Student: The target is mitochondrial inner membrane protease subunit 2 from an Actinomycetes bacterium, possibly just one domain of it.

Its sequence: MPTTYHRVRPRRKAGWWAGLGLAALAGAAALRWRPFRFVVAGESMAPTLRDGEWGLAVAARRVRRGDVVVVEDPRRPGFELVKRVMAGPGEPAPDGAPLHGYWVEGDRPEASTDSRAFGPVEPTSIRGRVVAVWWPRPRLLRAEDRGTKATGSVRRRAAGPVGSV

The starting minibinder, 78 residues long: GIEEYRAEIRRLKARLRELAAILEEAGLLPGGENLIENAEDGMVFPDNAEPDDPNAAEFVRLMRRLVRVKRELAEAEA

Modelled complex:
Amino acid sequence: MPTTYHRVRPRRKAGWWAGLGLAALAGAAALRWRPFRFVVAGESMAPTLRDGEWGLAVAARRVRRGDVVVVEDPRRPGFELVKRVMAGPGEPAPDGAPLHGYWVEGDRPEASTDSRAFGPVEPTSIRGRVVAVWWPRPRLLRAEDRGTKATGSVRRRAAGPVGSV
Amino acid sequence: GIEEYRAEIRRLKARLRELAAILEEAGLLPGGENLIENAEDGMVFPDNAEPDDPNAAEFVRLMRRLVRVKRELAEAEA
Repeated sequence: MPTTYHRVRPRRKAGWWAGLGLAALAGAAALRWRPFRFVVAGESMAPTLRDGEWGLAVAARRVRRGDVVVVEDPRRPGFELVKRVMAGPGEPAPDGAPLHGYWVEGDRPEASTDSRAFGPVEPTSIRGRVVAVWWPRPRLLRAEDRGTKATGSVRRRAAGPVGSV
Repeated sequence: GIEEYRAEIRRLKARLRELAAILEEAGLLPGGENLIENAEDGMVFPDNAEPDDPNAAEFVRLMRRLVRVKRELAEAEA
């Protein structure tokens, strides 16, 4: 004999649990890495970053020698530059003095105002590490680290053997 | 010469301010005046628009030109 029964609507399948898990993981990743987009103006990082390219960076409090970083200009609060880390805290500056911050330089010296003009930057001035260009031609920057110094340091044509004064 | 570069910079800044006002009202570009006044080779700026947004594309194009002309002026003054 059938008894009266109350059917609650079927709950959604376990798939919504997987969706919640992915959202939580994505949220944790965003909080940890805090990605941000930016546009490059100028040639100071050519050919690593080209004028007019749209980049992607992640927030980073520690960066390593060779990283390309978005850094706040120490002389102009709220104004940001893109440069390469050449040395970090505890390492010698190009003039030999021990660093208390990061020494940063553009990959194209003739187009770059950087630590050669304004000295090292505070670690708190590092806004993030550049990880990709996404427009107009998408690429990852890690694959290009070893090419940047070579473009700024062309071989001089050697003069023949001559006496020096 | 030098005055021609300075005149071009003034024209670029005027047009950039018009575009910045449009983009800021749309919530797509924070701090446009700071960017325009401090434009320098190697700068980066946030742009919350898409690359094909006409006003954002023009703003980026003119910022790139402003940076270039300012560098050329600095070279001419050296």

Where do they meet?

Tutor: Along the target's strand from Phe36 to Ala41, which pairs with a binder strand. Nearby on the target lie Asp51, Trp54, Trp134, Trp135 and the stretch from Arg76 to Val82. Every structure here, and every gain, loss or tie, is a computational estimate rather than a measurement. Each step edits the parent, the best binder so far.

Student: What about Ala49 to Ile with Val67 to Leu? Ala49 grazes target Arg37 and Trp54, and Val67 rests on target Ala41.

Tutor: The pair is expected to reduce affinity sharply. No reliable pose emerges, so crowding by the larger side chains is only a guess.

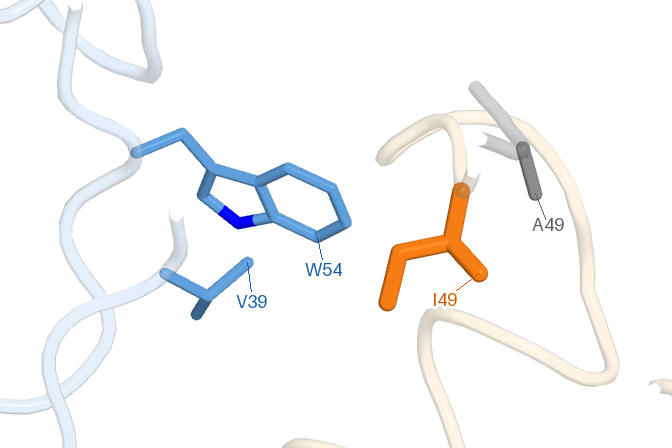
Ala49 to Ile near Val39 and Trp54, with the old side chain gray, the new one orange and target residues blue. Throughout, dashed lines are the polar contacts of just the one model drawn; a bond that most other predictions lack is treated as absent in the text.

Student: And Asn34 to Thr with Asn48 to Tyr? The first brushes target Gly78 and Phe79, the second target Arg37.

Tutor: That is a far poorer predicted binder. Neither new residue holds a contact, and binder Val44 loses target Val40 and Val70, suggesting a loosened strand.

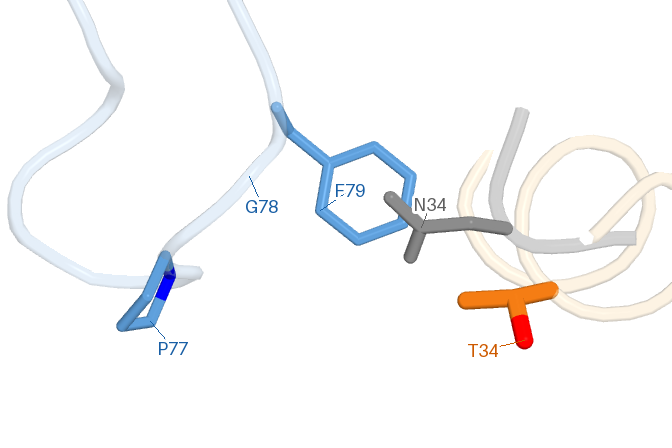
Asn34 to Thr near target Pro77, Gly78 and Phe79.

Student: Suppose Asp41 to His joins Val67 to Leu. Asp41 hydrogen-bonds to the backbone of target Glu43 and Ser44; Val67 meets target Ala41.

Tutor: The modelled interface deteriorates badly. The pose shifts, Leu67 meets target Val39, and His41 loses both hydrogen bonds. A short carboxylate probably suits that loop's backbone better than a ring.

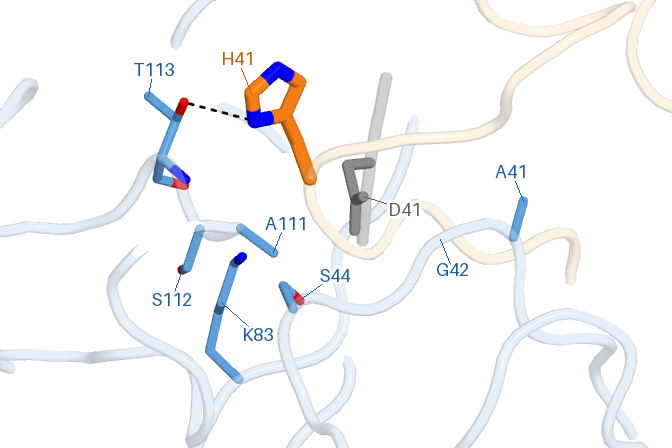
Asp41 to His near target Ser44, Lys83 and Ala111.

Student: How about Met43 to Phe and Arg64 to Lys? Met43 lies against target Ala41 and Phe79; Arg64 forms a salt bridge with target Asp51.

Tutor: They are computed to be strongly unfavorable. With no dependable pose, the cause is unclear, though a rigid ring may not fit where flexible methionine does.

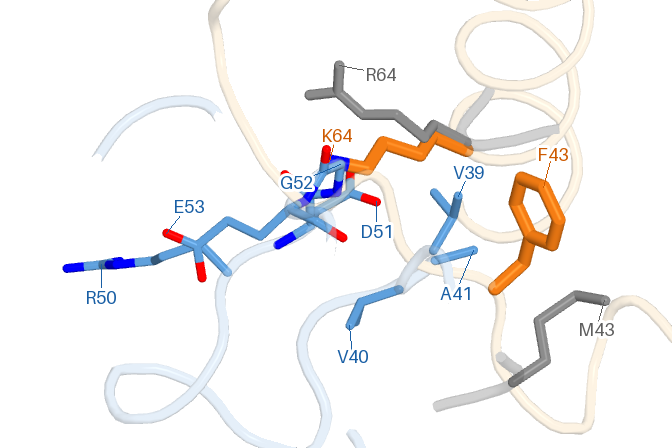
Met43 to Phe and Arg64 to Lys, overlaid on the parent's pose near target Ala41 and Asp51.

Student: What of Asn34 to Ser, Pro46 to Ile and Asp47 to Leu? Asn34 skims target Gly78 and Phe79, Pro46 skims target Arg37, and Asp47 lies on target Val39 and Trp54.

Tutor: These are expected to enhance affinity, and the variant becomes the parent. Leu47 covers the same nonpolar pair without a charge, a plausible benefit. Ile46 may suit a strand better than proline, Ser34 makes no lasting contact, and binder Arg68 gains a salt bridge to target Asp51. No single edit can take the credit.

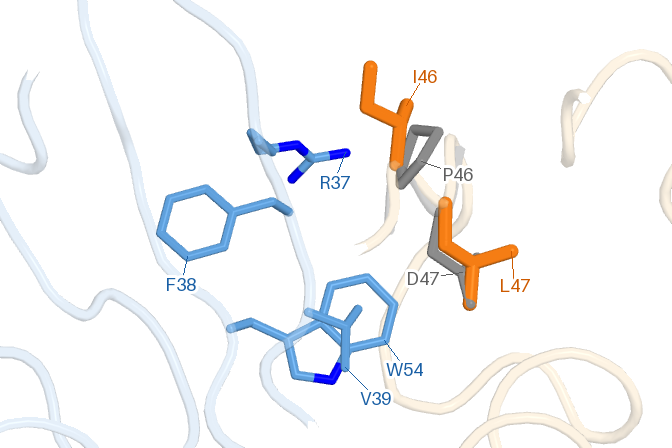
Asp47 to Leu and Pro46 to Ile near target Arg37, Phe38, Val39 and Trp54.

Student: Next, Asn38 to Phe with Gly42 to Trp? Asn38 sits against target Arg76 and Phe79; Gly42 makes backbone hydrogen bonds with target Ala41 and Val82.

Tutor: A much poorer predicted binder results, with no trustworthy pose. Perhaps such close backbone pairing leaves no room for tryptophan.

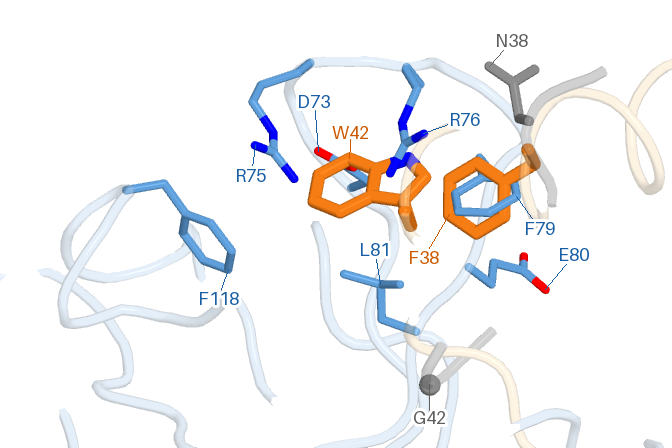
Gly42 to Trp and Asn38 to Phe, overlaid on the parent's pose near target Arg76, Phe79 and Leu81.

Student: Consider Ala39 to Gly, Arg64 to Lys and Val67 to Leu. Ala39 and Val67 lightly touch target Phe79 and Ala41 respectively; Arg64 pairs with target Asp51.

Tutor: The modelled interface deteriorates. Lys64 still touches that aspartate, but its salt bridge is gone, as is binder Arg68's. Arginine's broad charged tip may engage the carboxylate better.

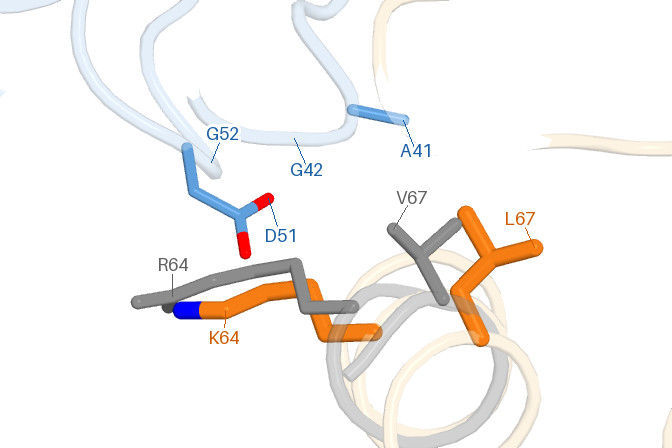
Arg64 to Lys and Val67 to Leu near target Ala41, Asp51 and Gly52.

Student: And Glu40 to Phe with Met43 to Leu? Glu40 has a salt bridge to target Arg76, while Met43 contacts target Ala41 and Phe79.

Tutor: Expect a large reduction in affinity. Phe40 lies on target Arg76, Phe79 and Leu81 but cannot pair charges. Leu43 keeps only its backbone hydrogen bond. Both losses could matter.

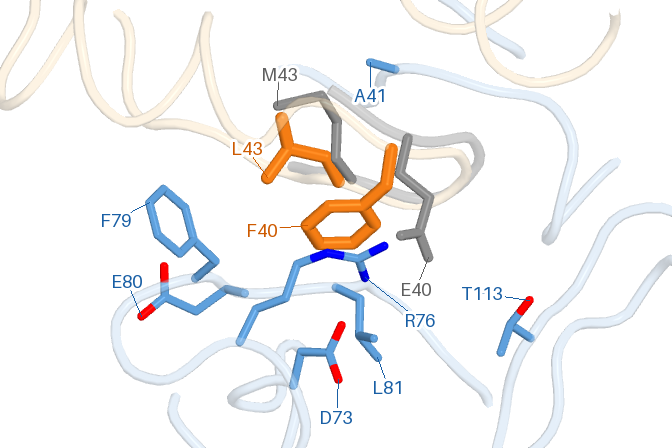
Glu40 to Phe and Met43 to Leu near target Ala41, Arg76, Phe79 and Leu81.

Student: What happens with Asn38 to Lys and Met43 to Arg? Both originals touch target Phe79, and Asn38 also touches target Arg76.

Tutor: This is computed to be very unfavorable. Arg43 gains a salt bridge to target Asp73 but sits close to target Arg76, which Lys38 no longer touches. Repulsion between positive charges is a likely cost.

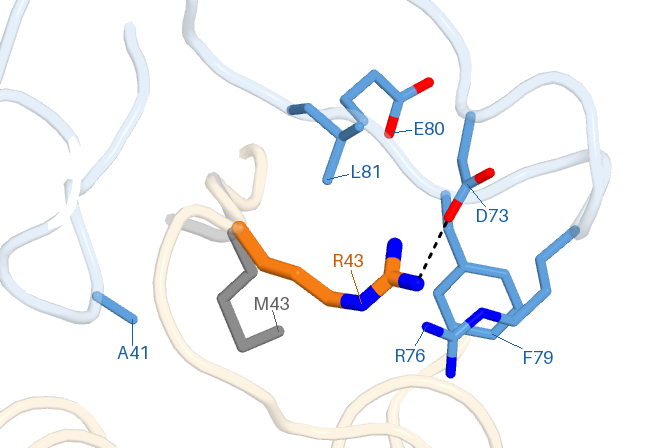
Met43 to Arg near target Asp73, Arg76 and Phe79.

Student: Then Ala49 to Phe with Val60 to Leu? Ala49 grazes target Arg37 and Trp54; Val60 nestles against target Val39 and Trp54.

Tutor: The modelled interface deteriorates greatly. Phe49 only brushes target Arg37, Leu60 holds no contact, and binder Pro51 leaves target Trp134 and Trp135. The added bulk may displace this region.

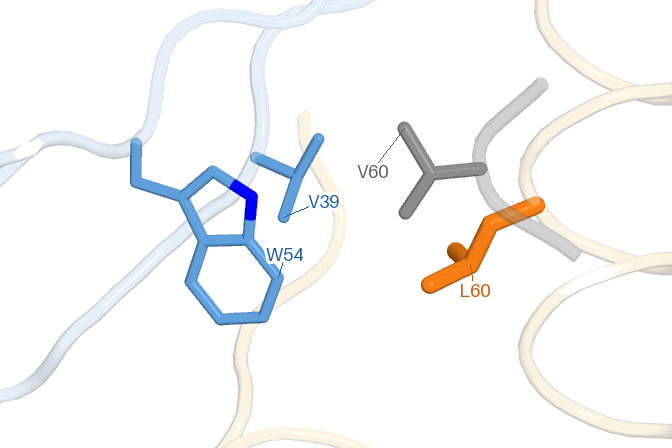
Val60 to Leu near target Val39 and Trp54.

Student: How do Glu40 to Gln, Asp41 to Gln and Phe45 to His fare? The acids engage target Arg76 and the backbone of target Glu43 and Ser44, respectively; Phe45 covers target Val39.

Tutor: They make a far poorer predicted binder. Gln40 trades the salt bridge for a hydrogen bond, Gln41 loses its hydrogen bonds, and His45 keeps only backbone pairing. Three useful contacts seem to weaken together.

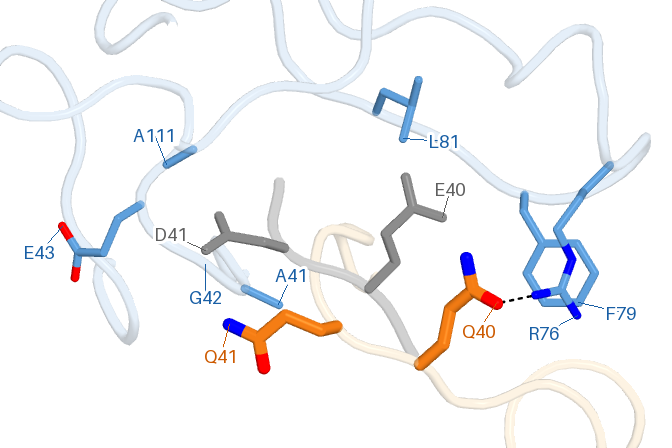
Glu40 to Gln and Asp41 to Gln near target Gly42, Glu43 and Arg76.

Student: What about Ser34 to Thr and Leu35 to Asn? Neither original has a lasting target contact.

Tutor: The modelled interface improves, and this becomes the parent. Thr34 settles on target Gly78 and Phe79, and Asn35 grazes the latter. Threonine's methyl may help, but Thr34 makes no such contact alongside Tyr48 earlier, so context seems to matter.

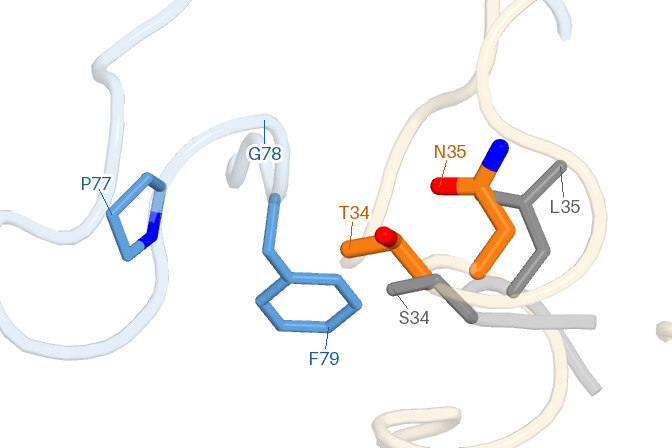
Ser34 to Thr and Leu35 to Asn near target Pro77, Gly78 and Phe79.

Student: And Phe45 to Met, Ala49 to Val and Pro51 to Ser? Phe45 covers target Val39, Ala49 brushes target Trp54, and Pro51 lies against target Trp54, Trp134 and Trp135.

Tutor: The trio is expected to reduce affinity. Met45 and Val49 change little in their contacts, but Ser51 keeps only target Trp54. Proline's nonpolar ring probably suits the tryptophans better.

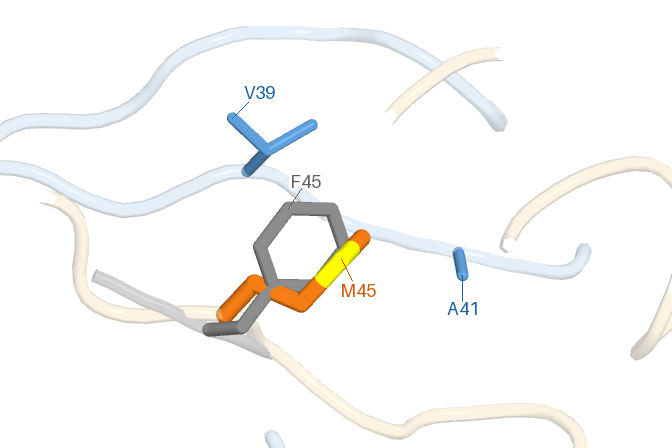
Phe45 to Met near target Val39 and Ala41.

Student: Take Phe45 to Leu with Leu47 to Trp. Both originals touch target Val39, and Leu47 also meets target Trp54.

Tutor: Predicted affinity is about unchanged, so the parent stays. Those contacts persist, and Trp47 adds a backbone hydrogen bond to target Arg37. This patch appears to accept different hydrophobic shapes.

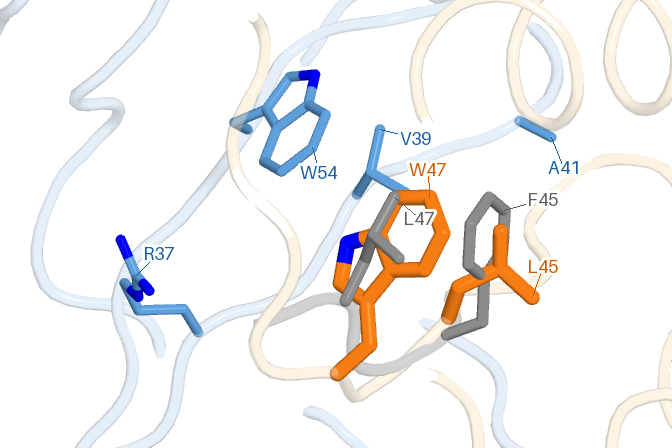
Leu47 to Trp and Phe45 to Leu near target Arg37, Val39 and Trp54.

Student: What of Thr34 to Val, Asn35 to His and Asp41 to Val? Thr34 rests on target Gly78 and Phe79, Asn35 skims the latter, and Asp41 hydrogen-bonds to target Glu43 and Ser44.

Tutor: The set is computed to be unfavorable. His35 gains a hydrogen bond to target Glu80, but Val34 makes only glancing contact. Val41 touches target Gly42 and Ala111, yet its side chain cannot hydrogen-bond, a probable cost.

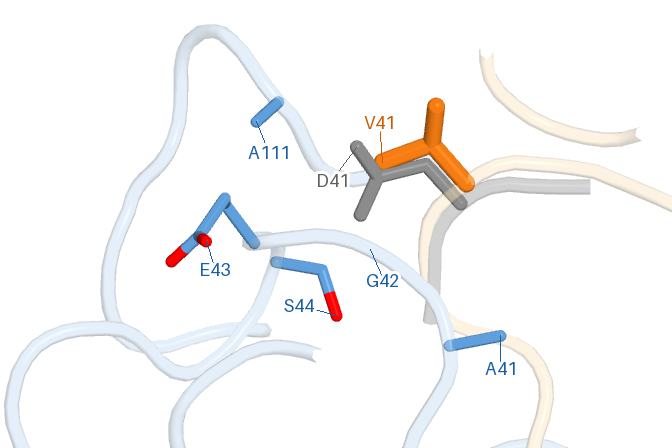
Asp41 to Val near target Gly42, Glu43, Ser44 and Ala111.

Student: Suppose Ile46 to Trp, Leu47 to Ile and Val67 to Asn? On the target, they start against Phe36, against Val39 and Trp54, and faintly against Ala41 and Gly42, respectively.

Tutor: That is a much poorer predicted binder. Trp46 and Asn67 hydrogen-bond to target Glu80 and Asp51, and Ile47 adds target Phe38. However, binder Asp41 loses its bond to target Ser44, so the new contacts may pull the binder out of place.

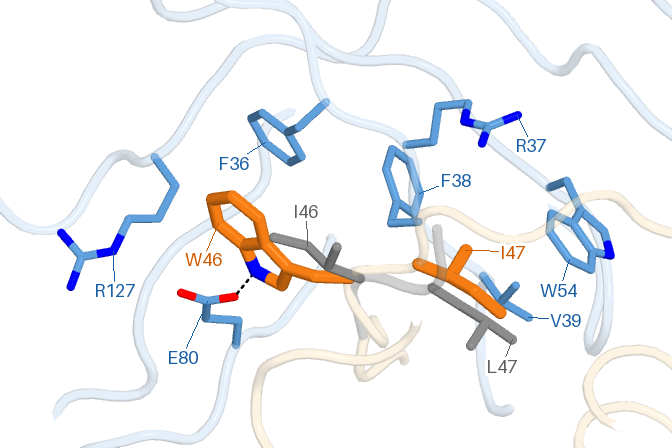
Leu47 to Ile and Ile46 to Trp near target Phe36, Phe38, Trp54 and Glu80.

Student: And Ile46 to Leu with Leu47 to Phe? Ile46 contacts target Phe36; Leu47 contacts target Val39 and Trp54.

Tutor: This is computed to be roughly neutral, and the parent stays. Both keep their partners, and Phe47 adds a backbone hydrogen bond to target Arg37. Nonpolar coverage seems preserved.

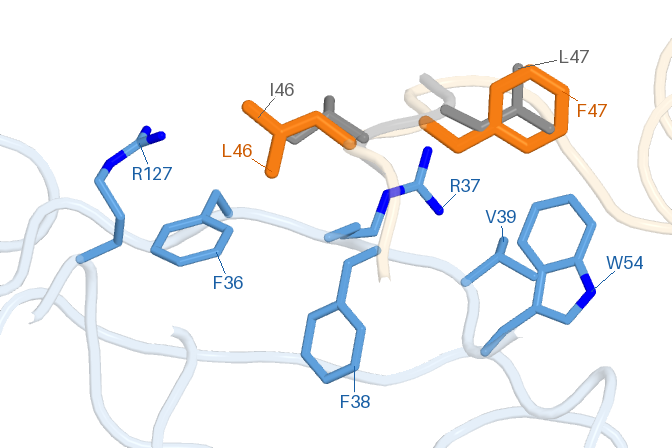
Leu47 to Phe and Ile46 to Leu near target Phe36, Arg37, Val39 and Trp54.

Student: Which design is best overall?

Tutor: The one carrying Asn34 to Thr, Leu35 to Asn, Pro46 to Ile and Asp47 to Leu. It is a far better predicted binder than the start, with a confidently modelled interface.

Its sequence: GIEEYRAEIRRLKARLRELAAILEEAGLLPGGETNIENAEDGMVFILNAEPDDPNAAEFVRLMRRLVRVKRELAEAEA

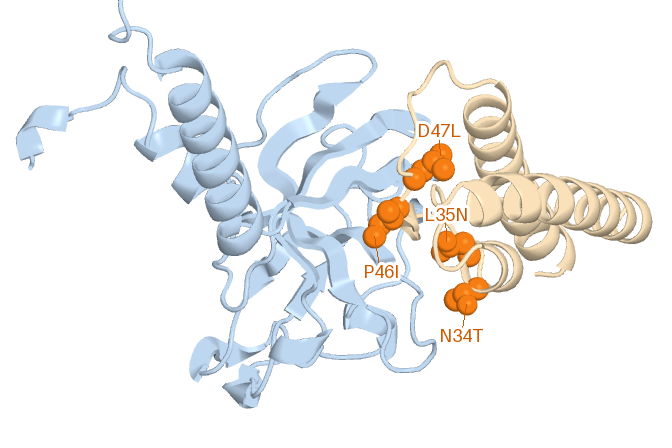
The final complex, with the target pale blue, the binder pale orange and side chains that differ from the start as orange spheres.

Student: So what does this target want?

Tutor: The predictions favor a binder strand paired with the target's backbone, with Gly42 small, Met43 on target Ala41 and Phe79, and Val44 among nonpolar side chains. They favor hydrophobic residues at binder positions 45 to 47, with Leu, Phe or Trp at 47 over target Val39 and Trp54. Binder Val60 adds to that patch, Pro51 meets the target's tryptophans, and Thr34 rests by target Phe79.

Around this core, they favor binder Glu40 facing target Arg76, Asp41 reaching the backbone of target Glu43 and Ser44, and Arg64 facing target Asp51. They disfavor losing those polar contacts, placing positive charge near target Arg76, and enlarging binder positions 42, 49, 60 or 67. Since the edits all come in groups, each preference remains an inference.